Student: The target is an APOBEC-3A-like DNA dC->dU-editing enzyme from Pteropus, and the binder is an antibody Fv.

Target sequence: MLLSSGEKYRVTWYISWSPCFACVDEVVKFLREHKDVELIIFAARLYHSDILQYRQGLRKLHDAGVHVAIMSYYEFKHCLNDFVFHQGRSFCPWNDLNKNSKNLSNTLEDILQNQED

Starting design: VH: QVQLVQSGAEVKKPGASVKVSCKASGYTFTSYYINWMRQAPGQGLEWMGWIRAGYGATTYADKFQGRVTFTLDTSISTAYMELSRLRSDDTAVYYCARGVRTSRGTYPLDIWGQGTLVTVSS VL: DVVMTQSPLSLPVTLGQPASISCRSSQSLELGPGYVALHWYLQKPGQSPQLLIYEASNRASGVPDRFSGSGSGTDFTLKISRVEAEDVGVYYCMQSLFRPYTFGQGTKLEIK

The two are predicted to dock like this:
Amino acid sequence: MLLSSGEKYRVTWYISWSPCFACVDEVVKFLREHKDVELIIFAARLYHSDILQYRQGLRKLHDAGVHVAIMSYYEFKHCLNDFVFHQGRSFCPWNDLNKNSKNLSNTLEDILQNQED
Amino acid sequence: QVQLVQSGAEVKKPGASVKVSCKASGYTFTSYYINWMRQAPGQGLEWMGWIRAGYGATTYADKFQGRVTFTLDTSISTAYMELSRLRSDDTAVYYCARGVRTSRGTYPLDIWGQGTLVTVSS
Amino acid sequence: DVVMTQSPLSLPVTLGQPASISCRSSQSLELGPGYVALHWYLQKPGQSPQLLIYEASNRASGVPDRFSGSGSGTDFTLKISRVEAEDVGVYYCMQSLFRPYTFGQGTKLEIK
């Protein structure tokens, strides 16, 4: 395969916990060096979202143009279907999935759109 | 009320530079991206890049790399776009616009400035 | 760069009739299942662009419900169920997934 000038790559991460602040610095450095990559992060949970350094880390990802969001029913279903051996079983969501996803999404919005801590 | 107010029209000679301001009001300036676009007379929209108002991280479209610079003065909630080594084909209306994060992590441009006409002529 | 192709480029419409505008991208604009980084703007004569539809199908605040959007992957459509005089202008689709962000060429809607 020949890569041409102007080709762009979408890279999607489905991760259990949002990145720690040290990991964020390395991600941002990588993206600065590889402008042909667009990064999308779907996190199932927010790691230490009550701690200033981790909140600031999430803002740094946002500032670098990373598409950051919380995994919803659709992301969990996608991960099961594409990455997990499930012997034809359908995705069975747990009772709190949508509620927890919405609450975490609201927390993420508060972190990303508010600069006050 | 949320708004972006841009500086007035400019007439420049080829080879000069222009600096357009974009003053934000009615929202927390440092929480959003400011995008810059231009529109040549009778033509479509062209994205020039963005700046993250909080930390000043920038992305420039390759076409403008090396000629455009985005800066901020957060104390007065203002973004600036400077375009150097102007050519006659840089004649256009220049727009700033706010990029707003949606719950799904996309960034539509929900508020646009009124535009700044820059005319480059001998 | 991701190329955004609109059709038609000129769209004369009789008042009260429906209108439809197509936008196609050279790469998929999906961020995940059921959502996309595709937005529609209207530039009325003499004005700056205004956001109409975000993420292919969501109306921006204050946009009348006669405007609707649909599509996924690479193919998107903006529909106006009943064109009014105030709908005159140029409609642009835009992708915000791949930098540089790119616009379609524009579709000029006119009343005939």
């Amino acid at each position: 395969m020949l890569l041409s000038s102007g080709e762009k790559y979408r890279v999607t991460w489905y991760i259990s916990w949002s990145p720690c602040f040290a990991c964020v610095d390395e991600v941002v450095k990588f993206l600065r060096e590889h402008k042909d990559v667009e990064l999308i992060i779907f996190a199932a949970r927010l790691y230490h979202s009550d701690i200033l350094q981790y909140r600031q880390g999430l803002r740094k990802l946002h500032d670098a143009g990373v598409h950051v969001a919380i995994m919803s029913y659709y992301e969990f279903k996608h991960c099961l279907n594409d990455f997990v051996f499930h012997q034809g079983r359908s995705f069975c969501p747990w009772n709190d999935l949508n509620k927890n996803s919405k609450n975490l999404s609201n927390t993420l919005e508060d972190i990303l759109q508010n600069q006050e801590d | 009320q949320v708004q972006l107010v841009q500086s007035g029209a400019e007439v420049k000679k080829p080879g000069a530079s222009v600096k357009v301001s974009c003053k934000a009001s009615g929202y927390t300036f440092t929480s959003y991206y400011i995008n810059w676009m231009r529109q040549a007379p009778g033509q479509g929209l062209e994205w020039m890049g963005w700046i993250r108002a909080g930390y000043g991280a920038t992305t420039y479209a390759d076409k403008f790399q090396g000629r455009v610079t985005f800066t901020l003065d957060t104390s007065i909630s203002t973004a600036y776009m400077e375009l150097s080594r102007l050519r006659s084909d840089d004649t256009a209306v220049y727009y700033c616009a706010r990029g707003v994060r949606t719950s799904r992590g996309t960034y539509p441009l929900d508020i646009w400035g009124q535009g700044t006409l820059v005319t480059v002529s001998s | 760069d991701v190329v955004m192709t609109q059709s038609p480029l000129s769209l004369p419409v009789t008042l009260g009739q429906p209108a439809s505008i197509s936008c196609r991208s050279s790469q998929s604009l999906e961020l995940g299942p059921g959502y996309v980084a595709l937005h529609w703007y209207l530039q009325k004569p003499g004005q700056s662009p205004q956001l109409l539809i975000y993420e292919a199908s969501n109306r921006a605040s204050g946009v009348p419900d006669r405007f609707s959007g649909s599509g996924s992957g690479t193919d998107f459509t903006l529909k106006i169920s009943r064109v009014e005089a105030e709908d005159v202008g140029v409609y642009y689709c835009m992708q915000s997934l791949f930098r540089p962000y790119t616009f379609g060429q524009g579709t000029k809607l006119e009343i005939k």

How does the antibody sit?

Tutor: Every structure here, and every verdict on whether a mutation helps, hurts or changes nothing, is computed rather than measured. Numbering runs sequentially along each chain, and antibody residues are marked heavy or light.

The heavy loops gather around target H62 and D63, on a helix, with heavy R101 also reaching target E109 and L112. The light loops lie across the target's strands, meeting R10, E38, I40 and H67, and extend to its helical Y74, E75 and H78.

Student: For the first step, does binding rise after heavy Y32F with light P33K?

Tutor: No, it is predicted to fall. Light P33, in CDR-L1, rests against target Y74 and H78, while heavy Y32, in CDR-H1, only grazes target Q113. The variant has no reliable pose. Losing a compact, rigid proline beside two rings could be costly, but either mutation may be responsible.

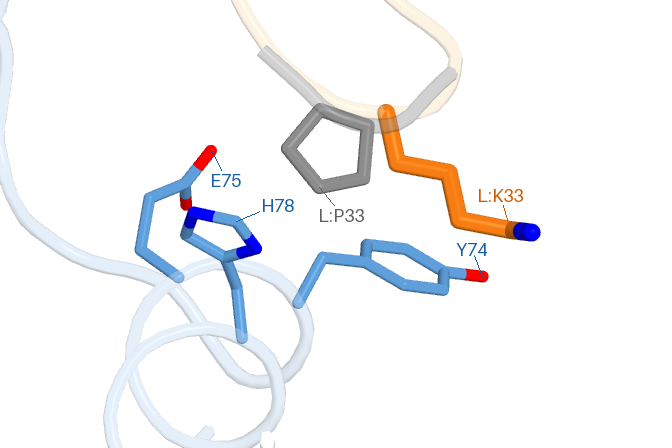
Light P33K beside target Y74, E75 and H78, with the old side chain gray, the new one orange and target residues blue. These views use one predicted model apiece and draw its polar contacts as dashes; the description keeps to bonds found in a majority of the models.

Student: I'm tempted to drop light L97N. Would I miss a better binder?

Tutor: No, drop it; predicted binding declines. Light L97, in CDR-L3, nestles against target I40 and H67. The variant cannot be placed with confidence, but polar asparagine is probably a poor substitute for leucine on that largely nonpolar patch.

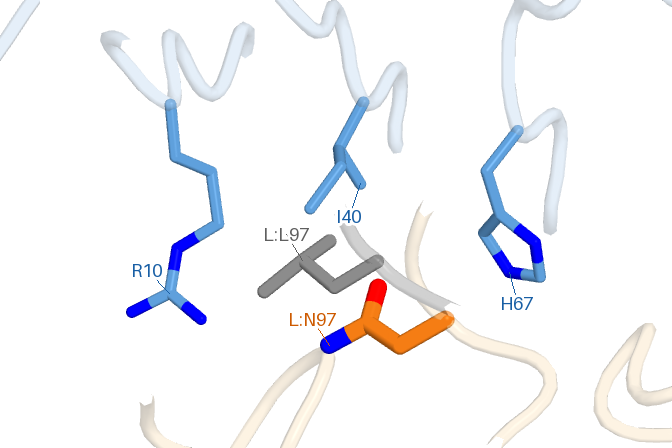
Light L97N with target R10, I40 and H67.

Student: Would heavy R104Y with light S28E outcompete the best design so far?

Tutor: Plausibly not; they are predicted to be evenly matched, so the starting design stays. Heavy R104, in CDR-H3, forms a salt bridge with target E75. Tyrosine instead lies against target F42 and E75 and hydrogen-bonds to S72 and E75, while light Y35 loses its F42 contact and its bond to E75. Gains and losses may cancel. Light position 28, in CDR-L1, only brushes target R10 either way.

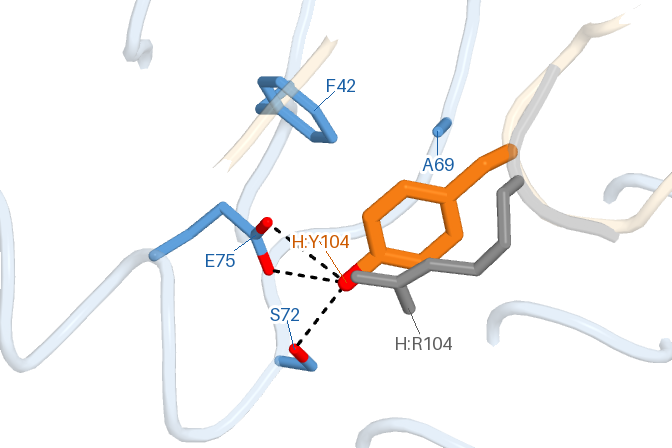
Heavy R104Y with target F42, A69, S72 and E75.

Student: Tell me whether binding rises after heavy S103R with light F98Y.

Tutor: No, computed binding falls. Light F98, in CDR-L3, sits against target K8, R10 and E38, whereas heavy S103, in CDR-H3, hardly reaches target A69. The added hydroxyl or the long arginine might be hard to accommodate, but no dependable pose emerges, and their effects cannot be separated.

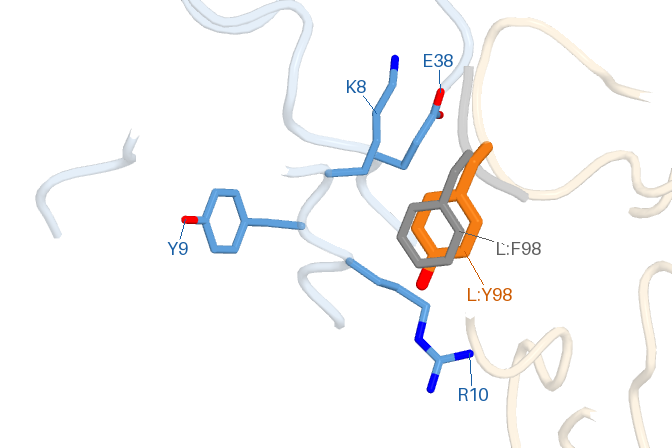
Light F98Y with target K8, Y9, R10 and E38.

Student: If I leave out light R99Q, am I missing a better binder?

Tutor: No, it is expected to bind about the same and is not carried forward. Light R99, in CDR-L3, bonds through its backbone to target K8 and E38, and its side chain leans on E38 and forms a salt bridge with it. Glutamine keeps all but the salt bridge, suggesting that the charge is dispensable here.

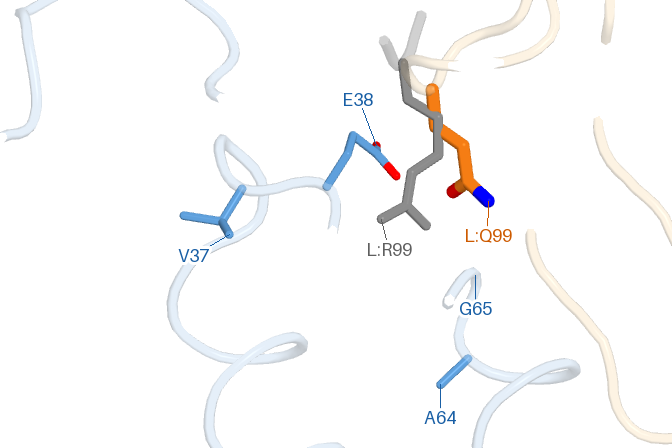
Light R99Q with target V37, E38, A64 and G65.

Student: Would heavy R104H beat the best design so far for the target?

Tutor: No, it is predicted to lose. There is no trustworthy pose to inspect, but histidine is shorter than arginine and mostly uncharged. It probably gives up the salt bridge to target E75 without the reach that lets tyrosine make substitute hydrogen bonds.

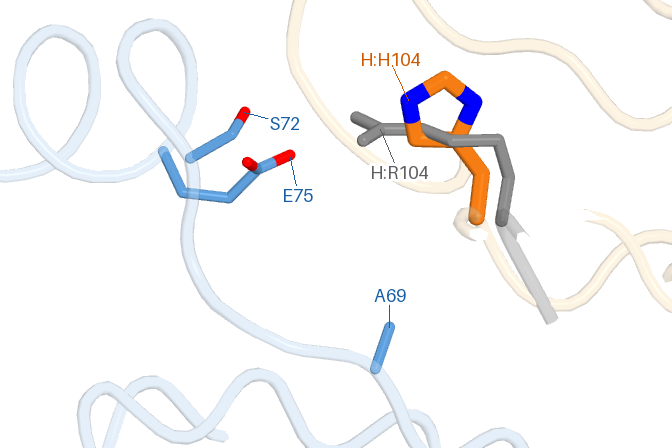
Heavy R104H with target A69, S72 and E75.

Student: Does binding rise in the step combining heavy W50F and heavy G105D?

Tutor: No, predicted binding stays flat, and neither is kept. Heavy W50, in CDR-H2, covers target G65, and the smaller phenylalanine finds no lasting contact. In CDR-H3, heavy D105 retains glycine's backbone bond to target H67 and adds hydrogen bonds to target H62, H67 and the V68 backbone. However, heavy Y33 and R52 lose contacts around target H62 and D63, which may offset those additions.

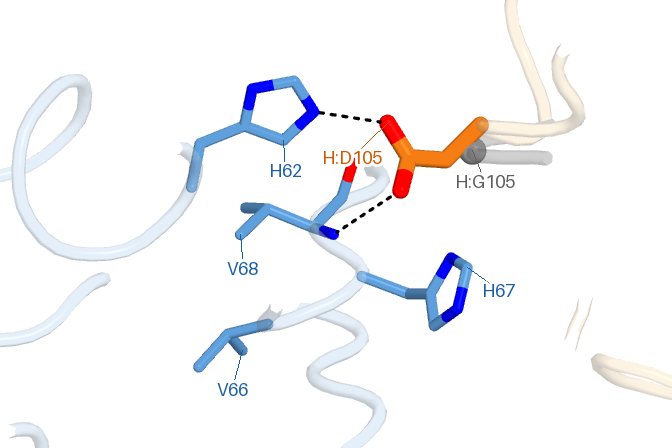
Heavy G105D with target H62, V66, H67 and V68.

Student: I'm inclined to skip heavy T106Y. Would that cost me a better binder?

Tutor: No, skip it; modelled binding declines. Heavy T106, in CDR-H3, has no stable contact with the target, and the variant's placement is uncertain, so contacts do not explain this. A bulky ring might disturb the shape of the loop.

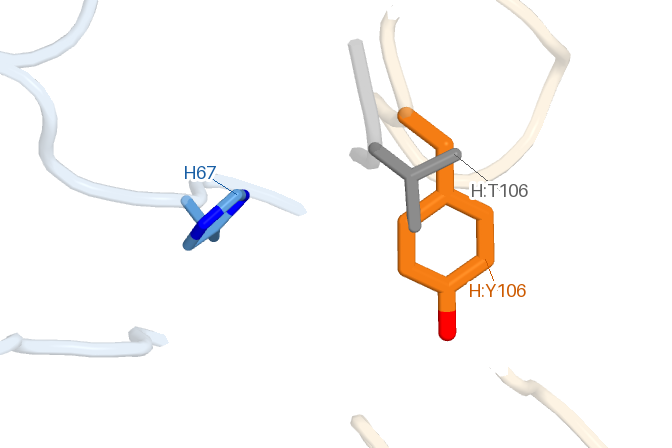
Heavy T106Y with target H67.

Student: Would heavy Y55S outcompete the best design so far?

Tutor: Yes, the prediction is that it would, so it is carried forward. Heavy Y55, in CDR-H2, lies against target R59 and D63. Serine replaces that packing with a hydrogen bond to D63. A small hydroxyl donor may suit this charged stretch of helix better than a large ring. The gain comes even though light Y35 lets go of target E75 and light R99 loses its packing against target E38.

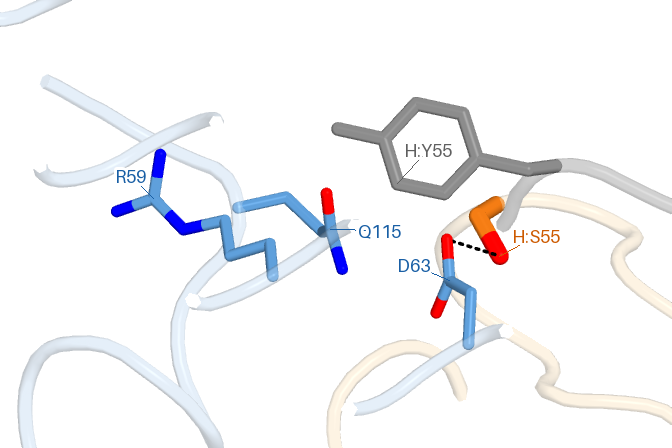
Heavy Y55S with target R59, D63 and Q115.

Student: On that background, does binding rise after heavy R104G?

Tutor: No, it is computed to fall. Here heavy R104 touches target F42, bonds to the backbone of target I70 and pairs with E75. Glycine loses all of this and merely skims target A69. Together with the histidine and tyrosine variants, this suggests the position needs a side chain long enough to bond with E75.

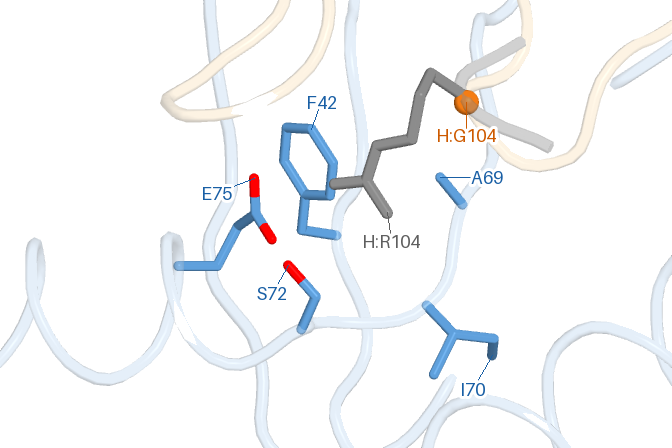
Heavy R104G with target F42, A69, I70, S72 and E75.

Student: I'm tempted to drop light Y35S. Would I miss a better binder?

Tutor: Yes, keep it; it is predicted to bind better and joins heavy Y55S. By this step light Y35, in CDR-L1, rests on target Y74, while serine only grazes target F42. Nearby, light P33 gains contact with Y74 and light L31 gains a backbone hydrogen bond to target T12. Removing the ring may let the loop settle against the target.

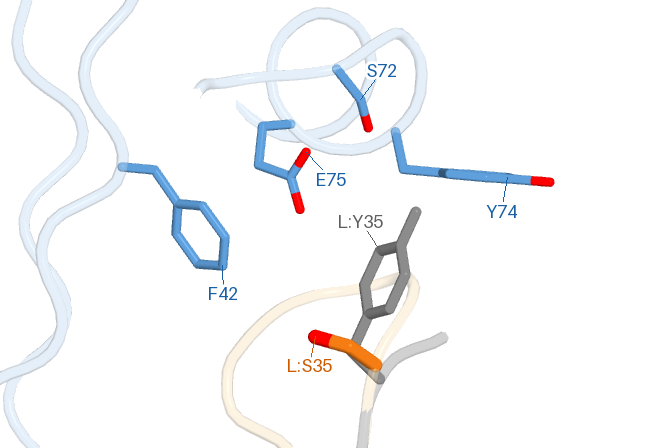
Light Y35S with target F42, S72, Y74 and E75.

Student: Would heavy R101W with light Q27R win out over the best design so far?

Tutor: Plausibly not; they look level in the predictions, and neither mutation is retained. Heavy R101, in CDR-H3, lies against target H62, L108 and L112, bonds to the V68 backbone and forms a salt bridge with E109. Tryptophan keeps the rest but trades that bridge for packing against E109, so filling this site may matter more than charge. Light position 27, in CDR-L1, bonds to the backbone of target K8 with either side chain.

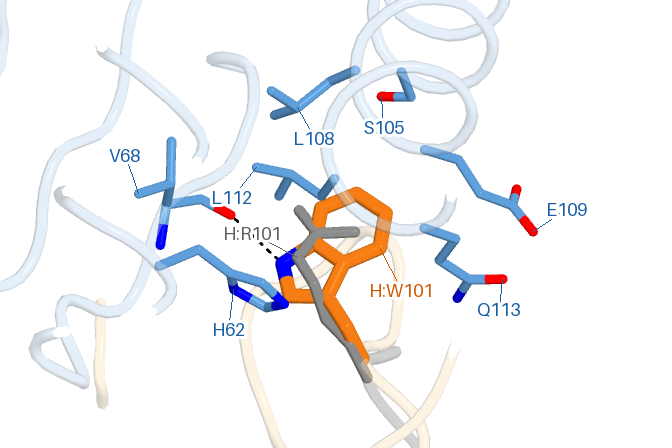
Heavy R101W with target H62, V68, S105, L108, E109, L112 and Q113.

Student: Tell me whether binding rises after heavy Y33D with heavy R101Y.

Tutor: Yes, predicted binding rises, and both are carried forward. Heavy Y101 fits against target H62, E109 and L112, keeps the bond to the V68 backbone and adds one from its own backbone to target Q113. In CDR-H1, heavy Y33 touches and hydrogen-bonds to target H62, whereas aspartate has no persistent contact. Heavy R52 picks up a bond to the H62 backbone but loses its salt bridge to target D63. The loops may fit better around H62 this way, though neither mutation can be credited alone.

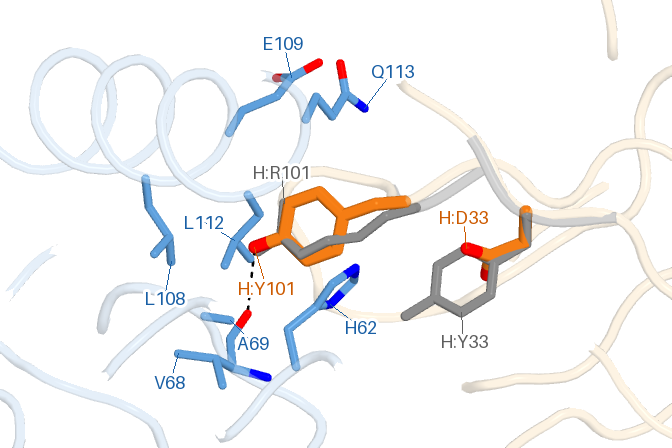
Heavy R101Y and heavy Y33D with target H62, V68, A69, L108, E109, L112 and Q113.

Student: Suppose I discard heavy R52N with heavy S103K. Do I lose a better binder?

Tutor: No, expected binding is about the same, so the pair is left out. In CDR-H2, heavy R52 contacts target H62 and D63; asparagine gives up H62 and hydrogen-bonds to D63. Heavy K103 reaches further than serine, meeting target S105 and N106 and forming a salt bridge with E109. Elsewhere, heavy R104 loses its bond to target I70 and heavy Y107 its packing against target H67, so the changes may balance.

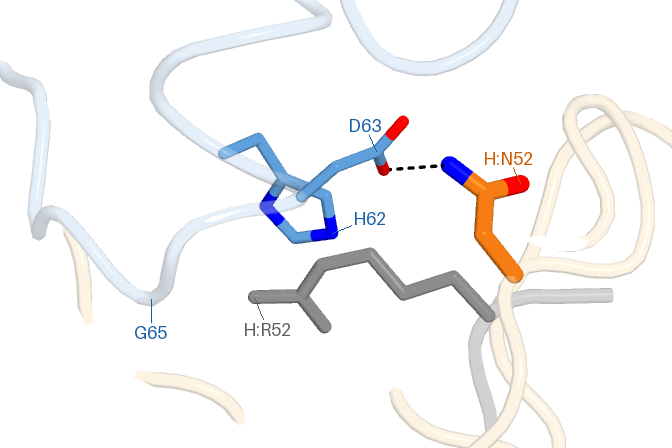
Heavy R52N with target H62, D63 and G65.

Student: Would light R99Y outcompete the best design so far?

Tutor: No, it is predicted to lose. Tyrosine preserves the backbone bonds to target K8 and E38, but gives up arginine's packing and salt bridge with E38 and its bond to the backbone of target A64. The ring lands on target G65, and heavy W50 loses its contact there. Since glutamine is tolerated on the starting background, ring shape seems a likelier problem than lost charge.

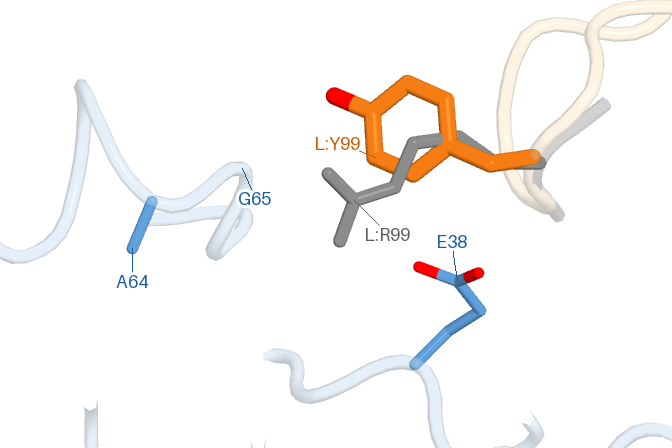
Light R99Y with target E38, A64 and G65.

Student: Which design comes out best overall?

Tutor: The one carrying heavy Y33D, Y55S and R101Y with light Y35S. It is predicted to bind far better than the start, with moderate confidence in the modelled interface.

Its sequence: VH: QVQLVQSGAEVKKPGASVKVSCKASGYTFTSYDINWMRQAPGQGLEWMGWIRAGSGATTYADKFQGRVTFTLDTSISTAYMELSRLRSDDTAVYYCARGVYTSRGTYPLDIWGQGTLVTVSS VL: DVVMTQSPLSLPVTLGQPASISCRSSQSLELGPGSVALHWYLQKPGQSPQLLIYEASNRASGVPDRFSGSGSGTDFTLKISRVEAEDVGVYYCMQSLFRPYTFGQGTKLEIK

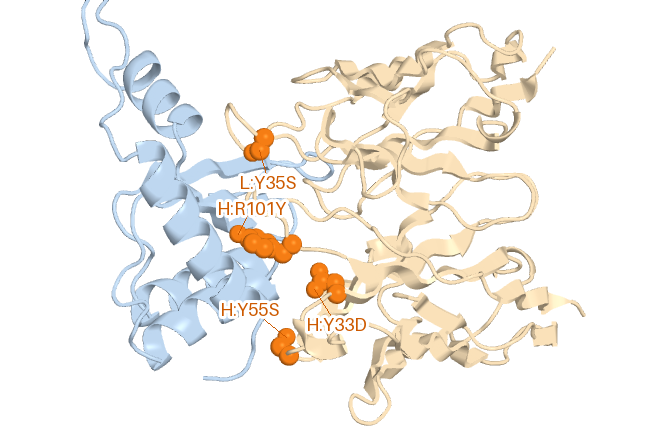
The whole final complex, with the target pale blue, the binder pale orange and side chains that differ from the start as orange spheres.

Student: So what does this target want from a binder?

Tutor: Along the target's strands, the predictions favor nonpolar side chains at light L31 and L97 over target I40 and H67, with light F98 against target K8, R10 and E38. Light position 99 suits a flexible polar residue, arginine or glutamine, beside E38.

On the helices, they favor heavy Y101 between target H62 and L112, in combination with heavy D33, while heavy R52 and Y107 also hold H62. Heavy position 104 wants a long side chain that bonds to target E75. Small serines do better than tyrosines at heavy 55 and light 35.

They argue against asparagine at light 97, histidine or glycine at heavy 104, and tyrosine at light 99 or heavy 106. Heavy Y32F with light P33K, and heavy S103R with light F98Y, are disfavored as pairs. Extra contacts at one position often come with losses at another, so judge each mutation by how the whole interface responds.